An antibody Fv against a Limimaricola metal-binding protein

An arginine on a helix of the target, a metal-binding protein from Limimaricola, sits against a phenylalanine and a leucine of the antibody's VL domain. Elsewhere in the site, VH covers a small nonpolar patch bordered by acidic side chains. All structures and outcomes described here come from computation, and none has been measured in an experiment.

Target sequence: MDCITICATCAAPGEAPEGAVLAEALREGLSDGVVVRLVDCLNVCHSPVALSIRGAGKTAYLFAGVDPATQAAEIRKLADLYAEAPGGEITDARPLGRLRHGLIGRIPAG

Starting design: VH: QVQLVQSGAEVKKPGASVKVSCKASGYTFKKHPLHWVRQAPGQGLEWMGYIWPKTSHAKYNEKFRGKATMTSDTSASTAYMELSSLRSDDTAVYYCARFAHDEDTDDYWGQGTTVTVSS VL: DIVMTQSPSTLSASVGDRVTITCKASQDVSEFVAWYQQKPGKAPKLLISDATNLQSGVPSRFSGSGSGTEFTLTISSLQPDDFATYFCQQDLNLPFTFGQGTKLEIK

A model of the two together, with the target as the first chain:
Amino acid sequence: MDCITICATCAAPGEAPEGAVLAEALREGLSDGVVVRLVDCLNVCHSPVALSIRGAGKTAYLFAGVDPATQAAEIRKLADLYAEAPGGEITDARPLGRLRHGLIGRIPAG
Amino acid sequence: QVQLVQSGAEVKKPGASVKVSCKASGYTFKKHPLHWVRQAPGQGLEWMGYIWPKTSHAKYNEKFRGKATMTSDTSASTAYMELSSLRSDDTAVYYCARFAHDEDTDDYWGQGTTVTVSS
Amino acid sequence: DIVMTQSPSTLSASVGDRVTITCKASQDVSEFVAWYQQKPGKAPKLLISDATNLQSGVPSRFSGSGSGTEFTLTISSLQPDDFATYFCQQDLNLPFTFGQGTKLEIK
Repeated sequence: MDCITICATCAAPGEAPEGAVLAEALREGLSDGVVVRLVDCLNVCHSPVALSIRGAGKTAYLFAGVDPATQAAEIRKLADLYAEAPGGEITDARPLGRLRHGLIGRIPAG
Repeated sequence: QVQLVQSGAEVKKPGASVKVSCKASGYTFKKHPLHWVRQAPGQGLEWMGYIWPKTSHAKYNEKFRGKATMTSDTSASTAYMELSSLRSDDTAVYYCARFAHDEDTDDYWGQGTTVTVSS
Repeated sequence: DIVMTQSPSTLSASVGDRVTITCKASQDVSEFVAWYQQKPGKAPKLLISDATNLQSGVPSRFSGSGSGTEFTLTISSLQPDDFATYFCQQDLNLPFTFGQGTKLEIK
């Protein structure tokens, strides 16, 4: 079971938080092997929306600056690539389009 | 076929407000954000922001925050942009558009709405 | 904000000419540049997405190239219908930003 975790509370100045907007956008089009969770903080509040993907025994990836309306399709593609990649190791990020420019962290499996 | 039809030209005095409409047809209105783009006379194009009808969420270019308010009415398949406290430098053509890169589709633009602000 | 700078601002050419318009980004935008054509009194029309992808129904004489910070739009043999204003746009980061435009005129 892979998990996409989205920061629910971070927002650009003068905007409402967009994490729940992104989570709603992702409720359709993900495989049954992927769950979406909201949490209060991923410590990237200056670059909303922040999101991570992790599965048991897999490398984790952290992204920032994700726009719900224009990048939801890229997150769905991330989930597919991550599920297919051995150990969650994505070696070619080109299919992720603009999302690859939001990558701010890679945490190897422990 | 996708169509975006905008409301007609407006002439306003400084300090007034104006609300431009963009009626969509030929696609599922809720699924796609609608963007607003400004073009001042003889000038280039400026992205102003979008409204996403699925969530009623709007996102603004910071330059237009407080000037523009973007909303939608899903029952009418119509997006709106209201400009407040109009000044002469708000004189422009305002377009609504569905951009291609959002969902691997073609682009679609409204015909434009000319807003003229003069004393 | 990412600044897109086009050159030239105005270009005079004859039917049959090969025309090149350039666009420079103030920072790396990878391949995420679109090219639009706009005729007087009309909305812009997308020609090329992702620097090189020709949109459906756009004549094959139009092509795009570039990556990173420098991009070109080329018209291999100019036709009468091609006299218009052309804009590049980066769509990597919000706010999306356009170049100032290149007006292509009949010589």

Residues are numbered sequentially along each chain, not by an antibody convention. Binder residues carry the label VH or VL. Each design is made from and compared with the baseline, meaning the best design so far.

In the starting baseline, the CDR-H2 loop lies across target Glu18, Val21 and Ala25 and the target loop from Asp67 to Thr70. CDR-L1 and CDR-L3 meet that arginine, target Arg98, and its neighbors Gly97, Arg100 and His101.

Design 1 combines VH W52L with VL F32T/L92W and is predicted to bind far worse. In the baseline, VH Trp52 covers target Val21, Ala25, Pro68 and Ala69, while VL Phe32 and Leu92 both rest on target Arg98. The variant has no reliable pose, so its contacts are unknown. Removing two rings and adding bulk beside the arginine may disturb both halves of the interface.

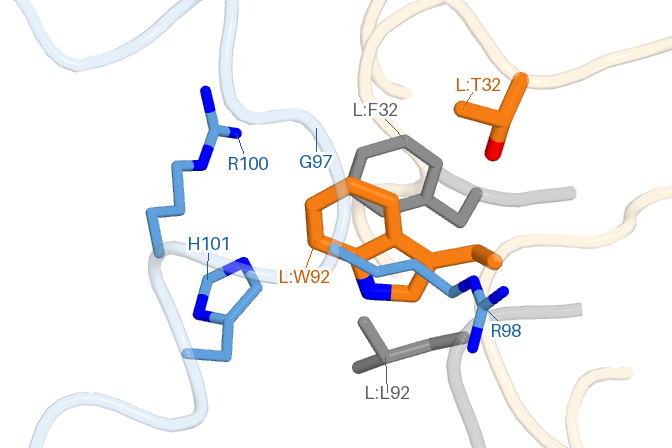
VL F32T/L92W is shown beside target Gly97, Arg98, Arg100 and His101, with old side chains gray, new ones orange and target residues blue. Only one of the repeated predictions is pictured each time, with dashes for its possible hydrogen bonds; the description keeps to bonds found in a majority of the models.

Design 2, VH W52D/T55F/S56G, is expected to hurt. VH Trp52 and Thr55 share target Val21 in the baseline, and VH Ser56 has no consistent partner. The new side chains cannot be placed with confidence, but an aspartate would probably be costly to bury against this nonpolar patch.

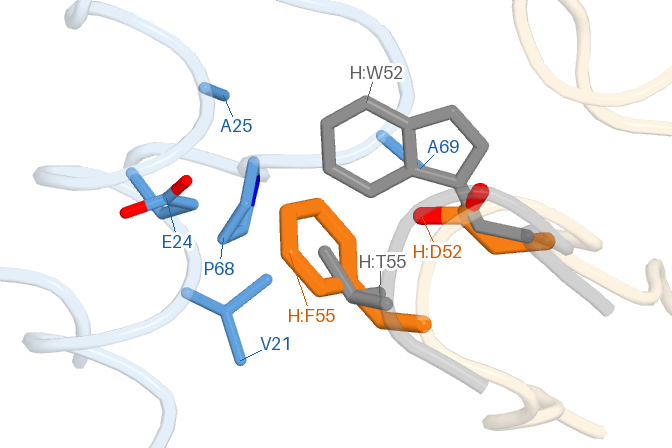
VH W52D/T55F is shown with target Val21, Glu24, Ala25, Pro68 and Ala69.

With VH H101Q/D102Y and VL L92K, design 3 is predicted to bind much worse. The original VH His101 and Asp102 only graze target Arg98 and Thr70, respectively, whereas VL Leu92 lies against target Arg98 and His101. A lysine there could be repelled by the arginine, although no dependable pose supports that reading.

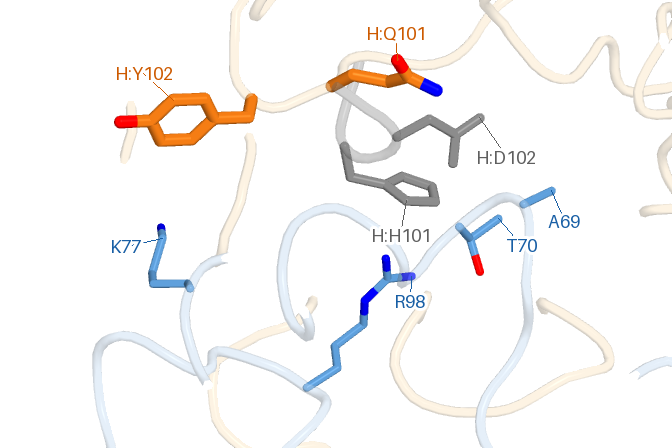
VH H101Q/D102Y is overlaid on the baseline pose near target Ala69, Thr70, Lys77 and Arg98.

Design 4 carries VH Y50S and VL F32I/L92H, a set expected to hurt badly. VH Tyr50 ordinarily hydrogen-bonds to target Asp67 and lies along target Ala69 and Thr70. Serine keeps a hydroxyl but probably lacks the reach, and the VL substitutions alter the nonpolar cover around target Arg98. The resulting binding geometry is uncertain.

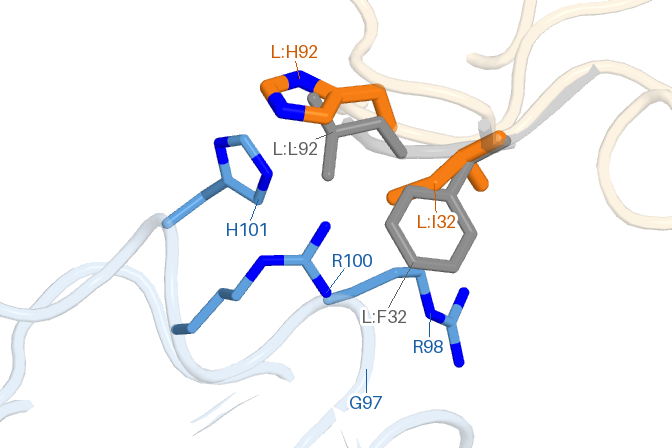
VL F32I/L92H, laid onto the baseline pose, appears with target Gly97, Arg98, Arg100 and His101.

Design 5, VH Y50L/W52Y with VL D91G, is predicted to bind far worse and yields no trustworthy pose. Leucine cannot reproduce the hydrogen bond from VH Tyr50 to target Asp67. VL Asp91 holds target Arg98 through a backbone hydrogen bond, which glycine could keep in principle, though its flexibility might loosen the loop.

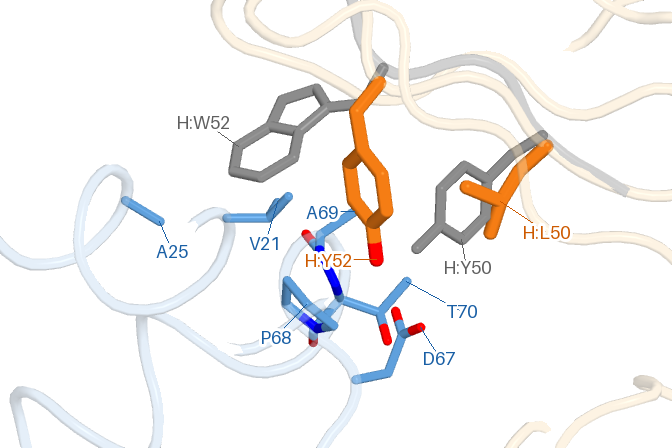
VH Y50L/W52Y is overlaid on the baseline pose beside target Val21, Ala25 and Asp67 through Thr70.

In design 6, VH W52I/K54F and VL E31Q are expected to hurt severely. Isoleucine offers less surface than VH Trp52, and glutamine lacks the charge that pairs VL Glu31 with target Arg100. VH Lys54 only skims target Glu24, Ala25 and Glu28, but phenylalanine seems less suited to that acidic edge. The variant's placement is too uncertain to check these ideas.

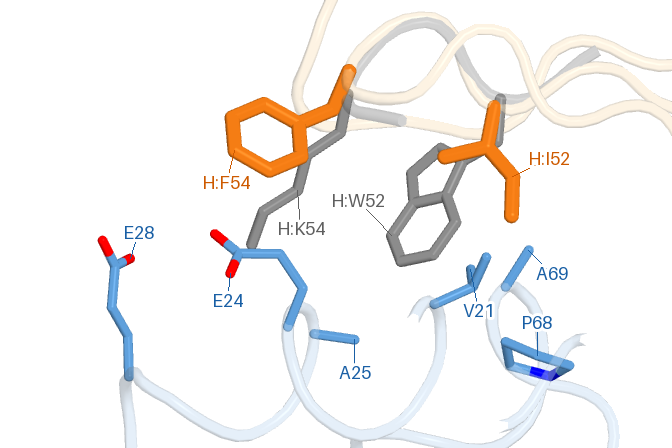
VH W52I/K54F, set on the baseline pose, is drawn with target Val21, Glu24, Ala25, Glu28, Pro68 and Ala69.

Design 7 pairs VH Y50F/W52V with VL D91T and is predicted to bind much worse. Phenylalanine keeps the ring of VH Tyr50 but drops the hydroxyl suited to target Asp67, and valine may leave target Val21 and Pro68 poorly covered. With no settled pose and VL Asp91 also replaced, the value of the hydroxyl alone is unknown.

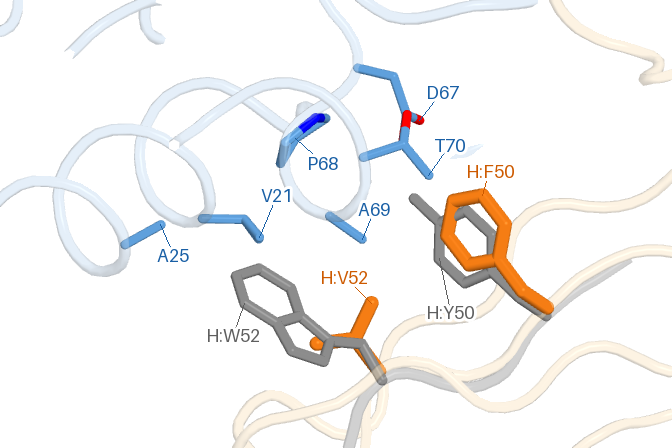
VH Y50F/W52V is superimposed on the baseline pose near target Val21, Ala25 and Asp67 through Thr70.

For design 8, the substitutions are VH H35V/A58D and VL F32L, and they are expected to hurt greatly. VH His35 makes only glancing contact with target Thr70, and VH Ala58 has no lasting contact. Loss of the VL Phe32 ring from target Gly97, Arg98 and Arg100 is therefore a plausible cause. However, the complex is unresolved, and the VH substitutions could instead disturb the antibody's own structure.

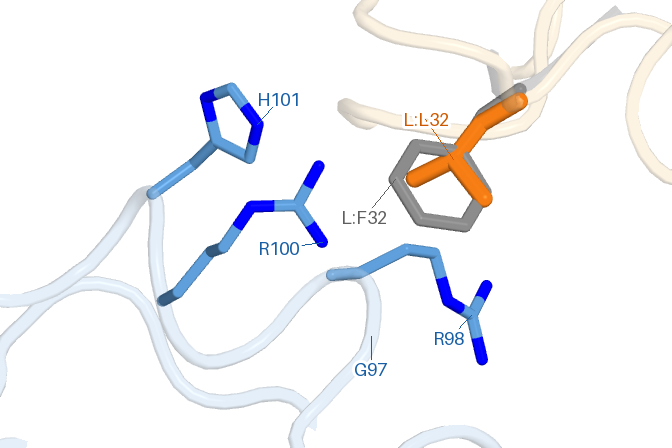
VL F32L is laid onto the baseline pose beside target Gly97, Arg98, Arg100 and His101.

Design 9, VH K54Y/H101E/D102Y, is predicted to bind worse. The replaced residues all sit at the margins of contact, with VH Lys54 near target Glu24 and Glu28, VH His101 near target Arg98, and VH Asp102 near target Thr70. No reliable pose emerges, and these faint contacts do not explain the result.

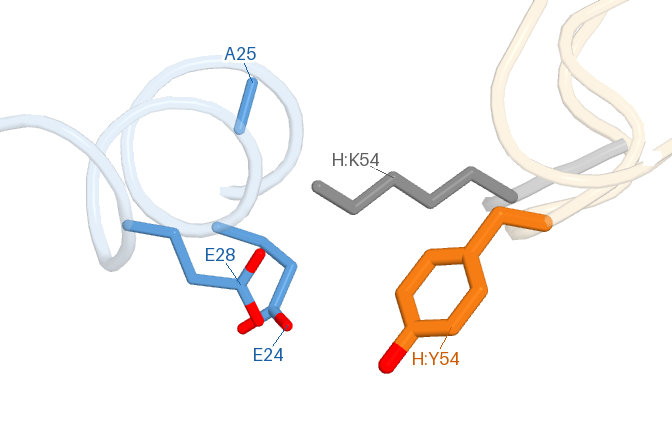
VH K54Y, overlaid on the baseline pose, is shown with target Glu24, Ala25 and Glu28.

VH Y50M/K59H and VL D91E make up design 10 and are expected to hurt badly. In the baseline, VH Lys59 forms salt bridges with target Glu18 and Asp67, and VH Tyr50 hydrogen-bonds to the same aspartate. Methionine and a mostly neutral histidine would probably serve these acids poorly, though the new arrangement is undetermined.

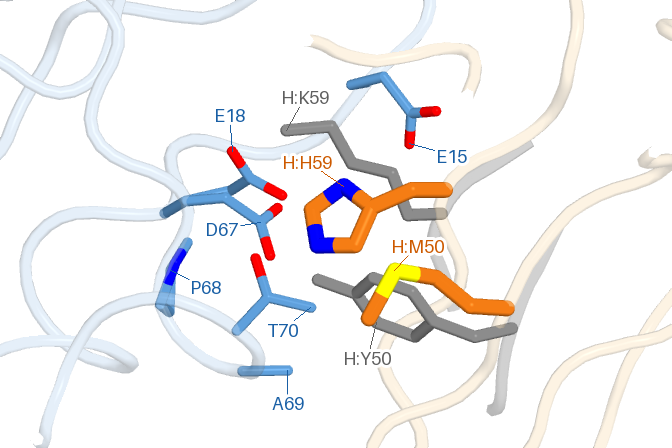
VH Y50M/K59H is set on the baseline pose near target Glu15, Glu18 and Asp67 through Thr70.

Design 11, VH P33V/W52M/D102L, is predicted to bind far better. VH Val33 touches target Ala69 as proline does. VH Met52 keeps target Val21, Pro68 and Ala69 but gives up Ala25, and VH Leu102 rests against target Glu74, whereas the aspartate only brushes target Thr70. VL Ser30 loses its hydrogen bond to target Arg100. Flexible, unbranched methionine may fit the nonpolar patch better than a ring or a branched side chain, but the contacts do not clearly explain so large a gain, and no substitution is isolated. All three carry forward as the new baseline.

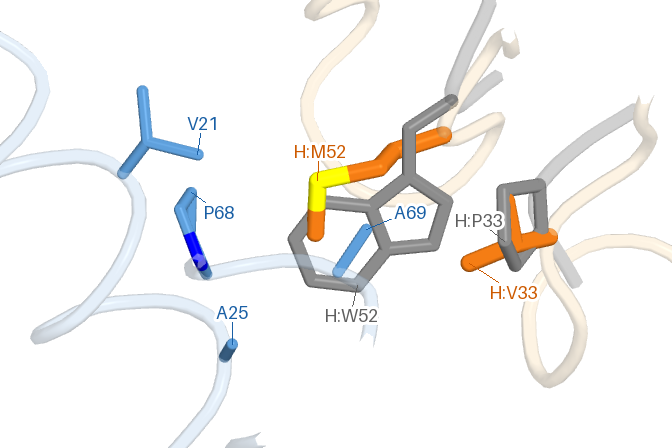
VH P33V/W52M is shown with target Val21, Ala25, Pro68 and Ala69.

Design 12 adds VH L102K and VL F32Q/L94K, which are expected to hurt. VH Lys102 still meets target Glu74, but VL Gln32 retains only target Arg98, losing Gly97 and Arg100. VL Lys94 adds a salt bridge to the contact that leucine makes with target Asp67, while VH Lys59 loses its own bridge there and gains one to target Glu15. VH Glu103 also picks up target Ala73 and a salt bridge to target Arg76. The new charge pairs apparently fail to repay what is lost, and design 11 remains the baseline.

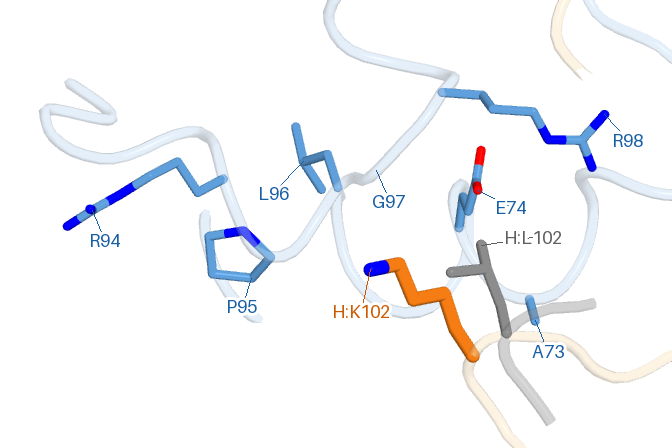
VH L102K is drawn with target Ala73, Glu74 and Arg94 through Arg98.

With VH Y50K and VL F32Q/L92K, design 13 is predicted to bind far worse. Lysine might pair with target Asp67, but it lacks the flat ring that VH Tyr50 lays against that residue and target Ala69. The VL substitutions trade nonpolar neighbors of target Arg98 for polar and positive ones, which may compound the loss. The variant cannot be positioned reliably.

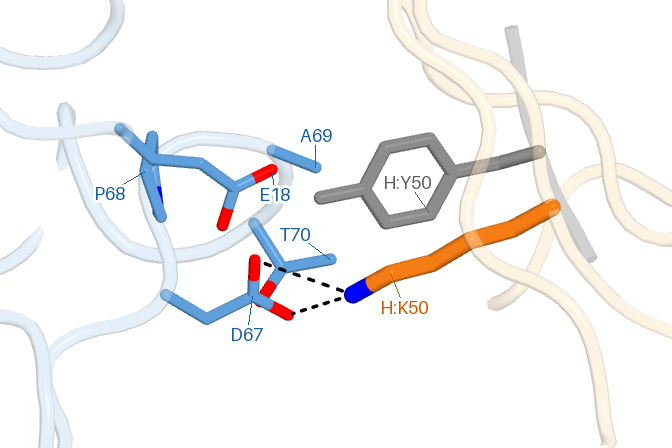
VH Y50K appears beside target Glu18 and Asp67 through Thr70.

Design 14, VH Y50H with VL F32H/D91L, is expected to hurt severely. VH His50 touches only target Ala69, and target Asp67 loses both the tyrosine's hydrogen bond and its salt bridge to VH Lys59, which now leans on target Glu18. VL Leu91 scarcely reaches target Arg98, forfeiting the backbone hydrogen bond and salt bridge that aspartate makes in this baseline. VL His32 keeps target Gly97 and Arg98, leaves Arg100 and hydrogen-bonds to target His101, while VL Ser30 switches its hydrogen bond from target His101 to Arg100. The pattern suggests that these rearrangements cannot replace the polar partners of target Asp67 and Arg98.

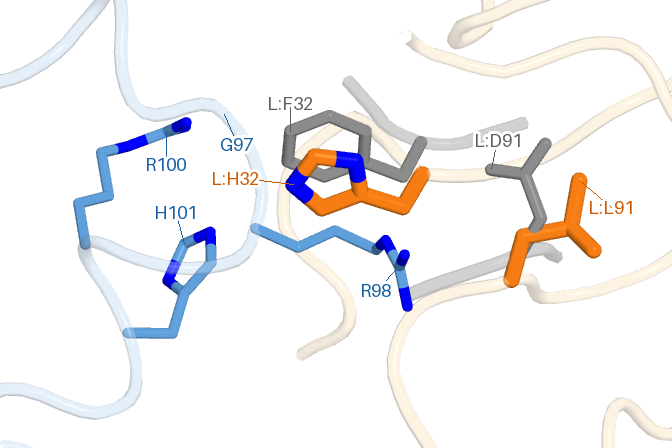
VL F32H/D91L is shown with target Gly97, Arg98, Arg100 and His101.

Design 15 changes CDR-L1 through VL S30R/E31I/F32V and is predicted to bind much worse. In the baseline, VL Ser30 hydrogen-bonds to target His101, VL Glu31 pairs with target Arg100, and VL Phe32 spans target Gly97, Arg98 and Arg100. Although the new pose is in doubt, a more positive loop without its ring seems a poor match for this basic surface.

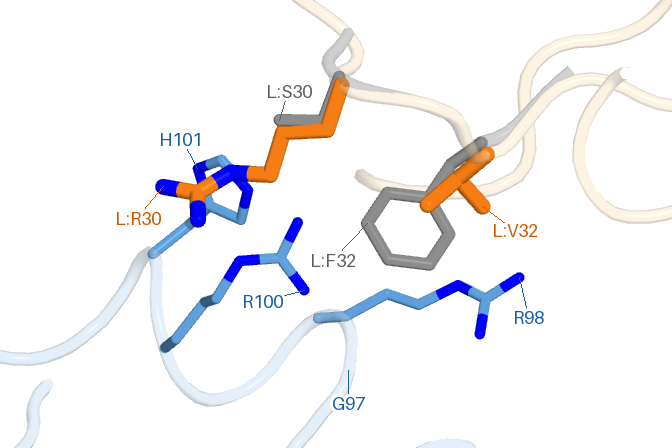
VL S30R/F32V is overlaid on the baseline pose near target Gly97, Arg98, Arg100 and His101.

In design 16, VH V33P/L102D/D104G is expected to help. The first two substitutions restore starting residues: VH Pro33 keeps the contact with target Ala69, and VH Asp102 settles against target Thr70 in place of the leucine's contact with target Glu74. VH position 104 has no stable target contact as either aspartate or glycine. Elsewhere, salt bridges appear from VH Lys31 to target Glu28 and from VH Lys54 to target Glu24. Glycine may let CDR-H3 relax and the Fv seat differently, though its effect is not isolated. This design becomes the baseline, with VH Met52 retained.

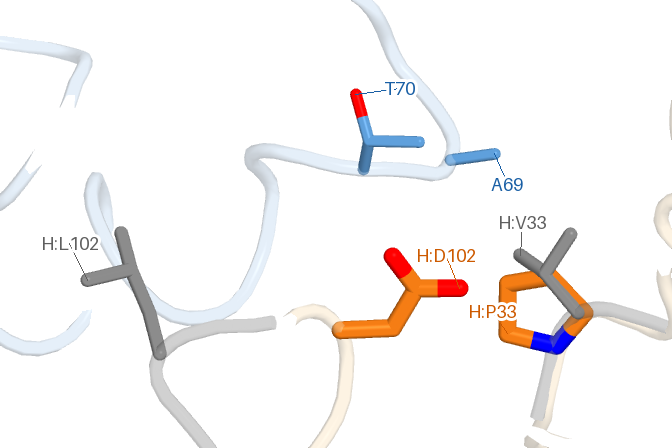
VH V33P/L102D is shown near target Ala69 and Thr70, with the previous binder laid onto the new pose.

Design 17, VH Y50G/K54E/T55V, is predicted to bind far worse. Glycine removes the side chain that meets target Asp67, Ala69 and Thr70. Glutamate reverses the charge that pairs VH Lys54 with target Glu24, and valine removes the hydroxyl of VH Thr55 beside target Val21 and Glu24. A cavity and charge repulsion are plausible causes, but there is no credible pose to confirm them.

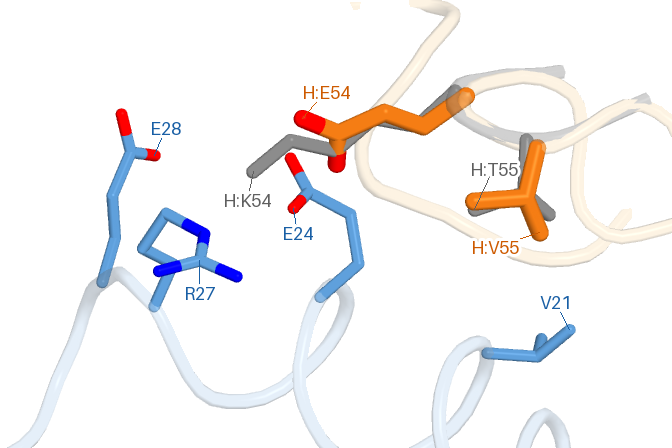
VH K54E/T55V, superimposed on the baseline pose, is drawn with target Val21, Glu24, Arg27 and Glu28.

Design 18 brings together VH M52Y/K59Y and VL E31W, which are expected to hurt greatly. Neutral rings cannot keep the salt bridges from VH Lys59 to target Glu18 and Asp67, or from VL Glu31 to target Arg100. Tyrosine may also fit less easily than VH Met52 among target Val21, Pro68 and Ala69. The new contacts remain uncertain, and the baseline stands.

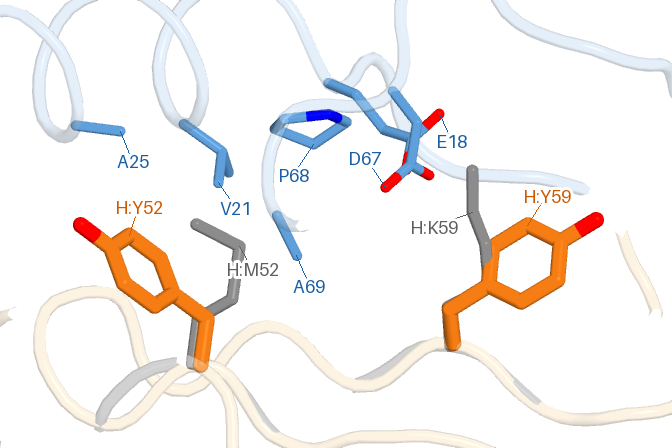
VH M52Y/K59Y is laid onto the baseline pose beside target Glu18, Val21, Ala25 and Asp67 through Ala69.

The best design overall is design 16, which differs from the start only by VH W52M/D104G. It is predicted to bind far better than the start, and its interface is modelled with moderate confidence. Neither substitution is tested alone, so the credit belongs to the pair.

Final design: VH: QVQLVQSGAEVKKPGASVKVSCKASGYTFKKHPLHWVRQAPGQGLEWMGYIMPKTSHAKYNEKFRGKATMTSDTSASTAYMELSSLRSDDTAVYYCARFAHDEGTDDYWGQGTTVTVSS VL: DIVMTQSPSTLSASVGDRVTITCKASQDVSEFVAWYQQKPGKAPKLLISDATNLQSGVPSRFSGSGSGTEFTLTISSLQPDDFATYFCQQDLNLPFTFGQGTKLEIK

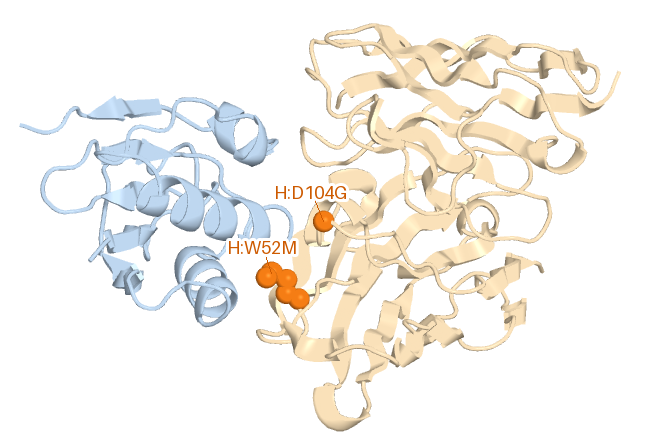
The whole final complex is shown with the target pale blue, the binder pale orange and the side chains that differ from the start as orange spheres.

Against this target, the predictions favor a VH surface with a nonpolar center and a positive rim. VH Met52 and Pro33 cover the patch of target Val21, Pro68 and Ala69, while VH Tyr50 supplies a ring and a hydrogen bond at target Asp67, and VH His57 hydrogen-bonds to target Glu18. Around them, VH Lys31, Lys54, Lys59 and Arg65 pair with the target's acids. In CDR-H3, the favored combination has aspartate at VH 102 and glycine at VH 104.

On the basic side, around target Arg98 and Arg100, they favor phenylalanine at VL 32, leucine at VL 92 and acidic residues at VL 31 and 91. They disfavor designs that replace VH Tyr50 or VL Phe32, put a charged, branched or tyrosine side chain at VH 52, remove the complementary charges, or bring positive residues toward those arginines. Because every design changes several residues at once, these preferences are firmer as a pattern than at any single position.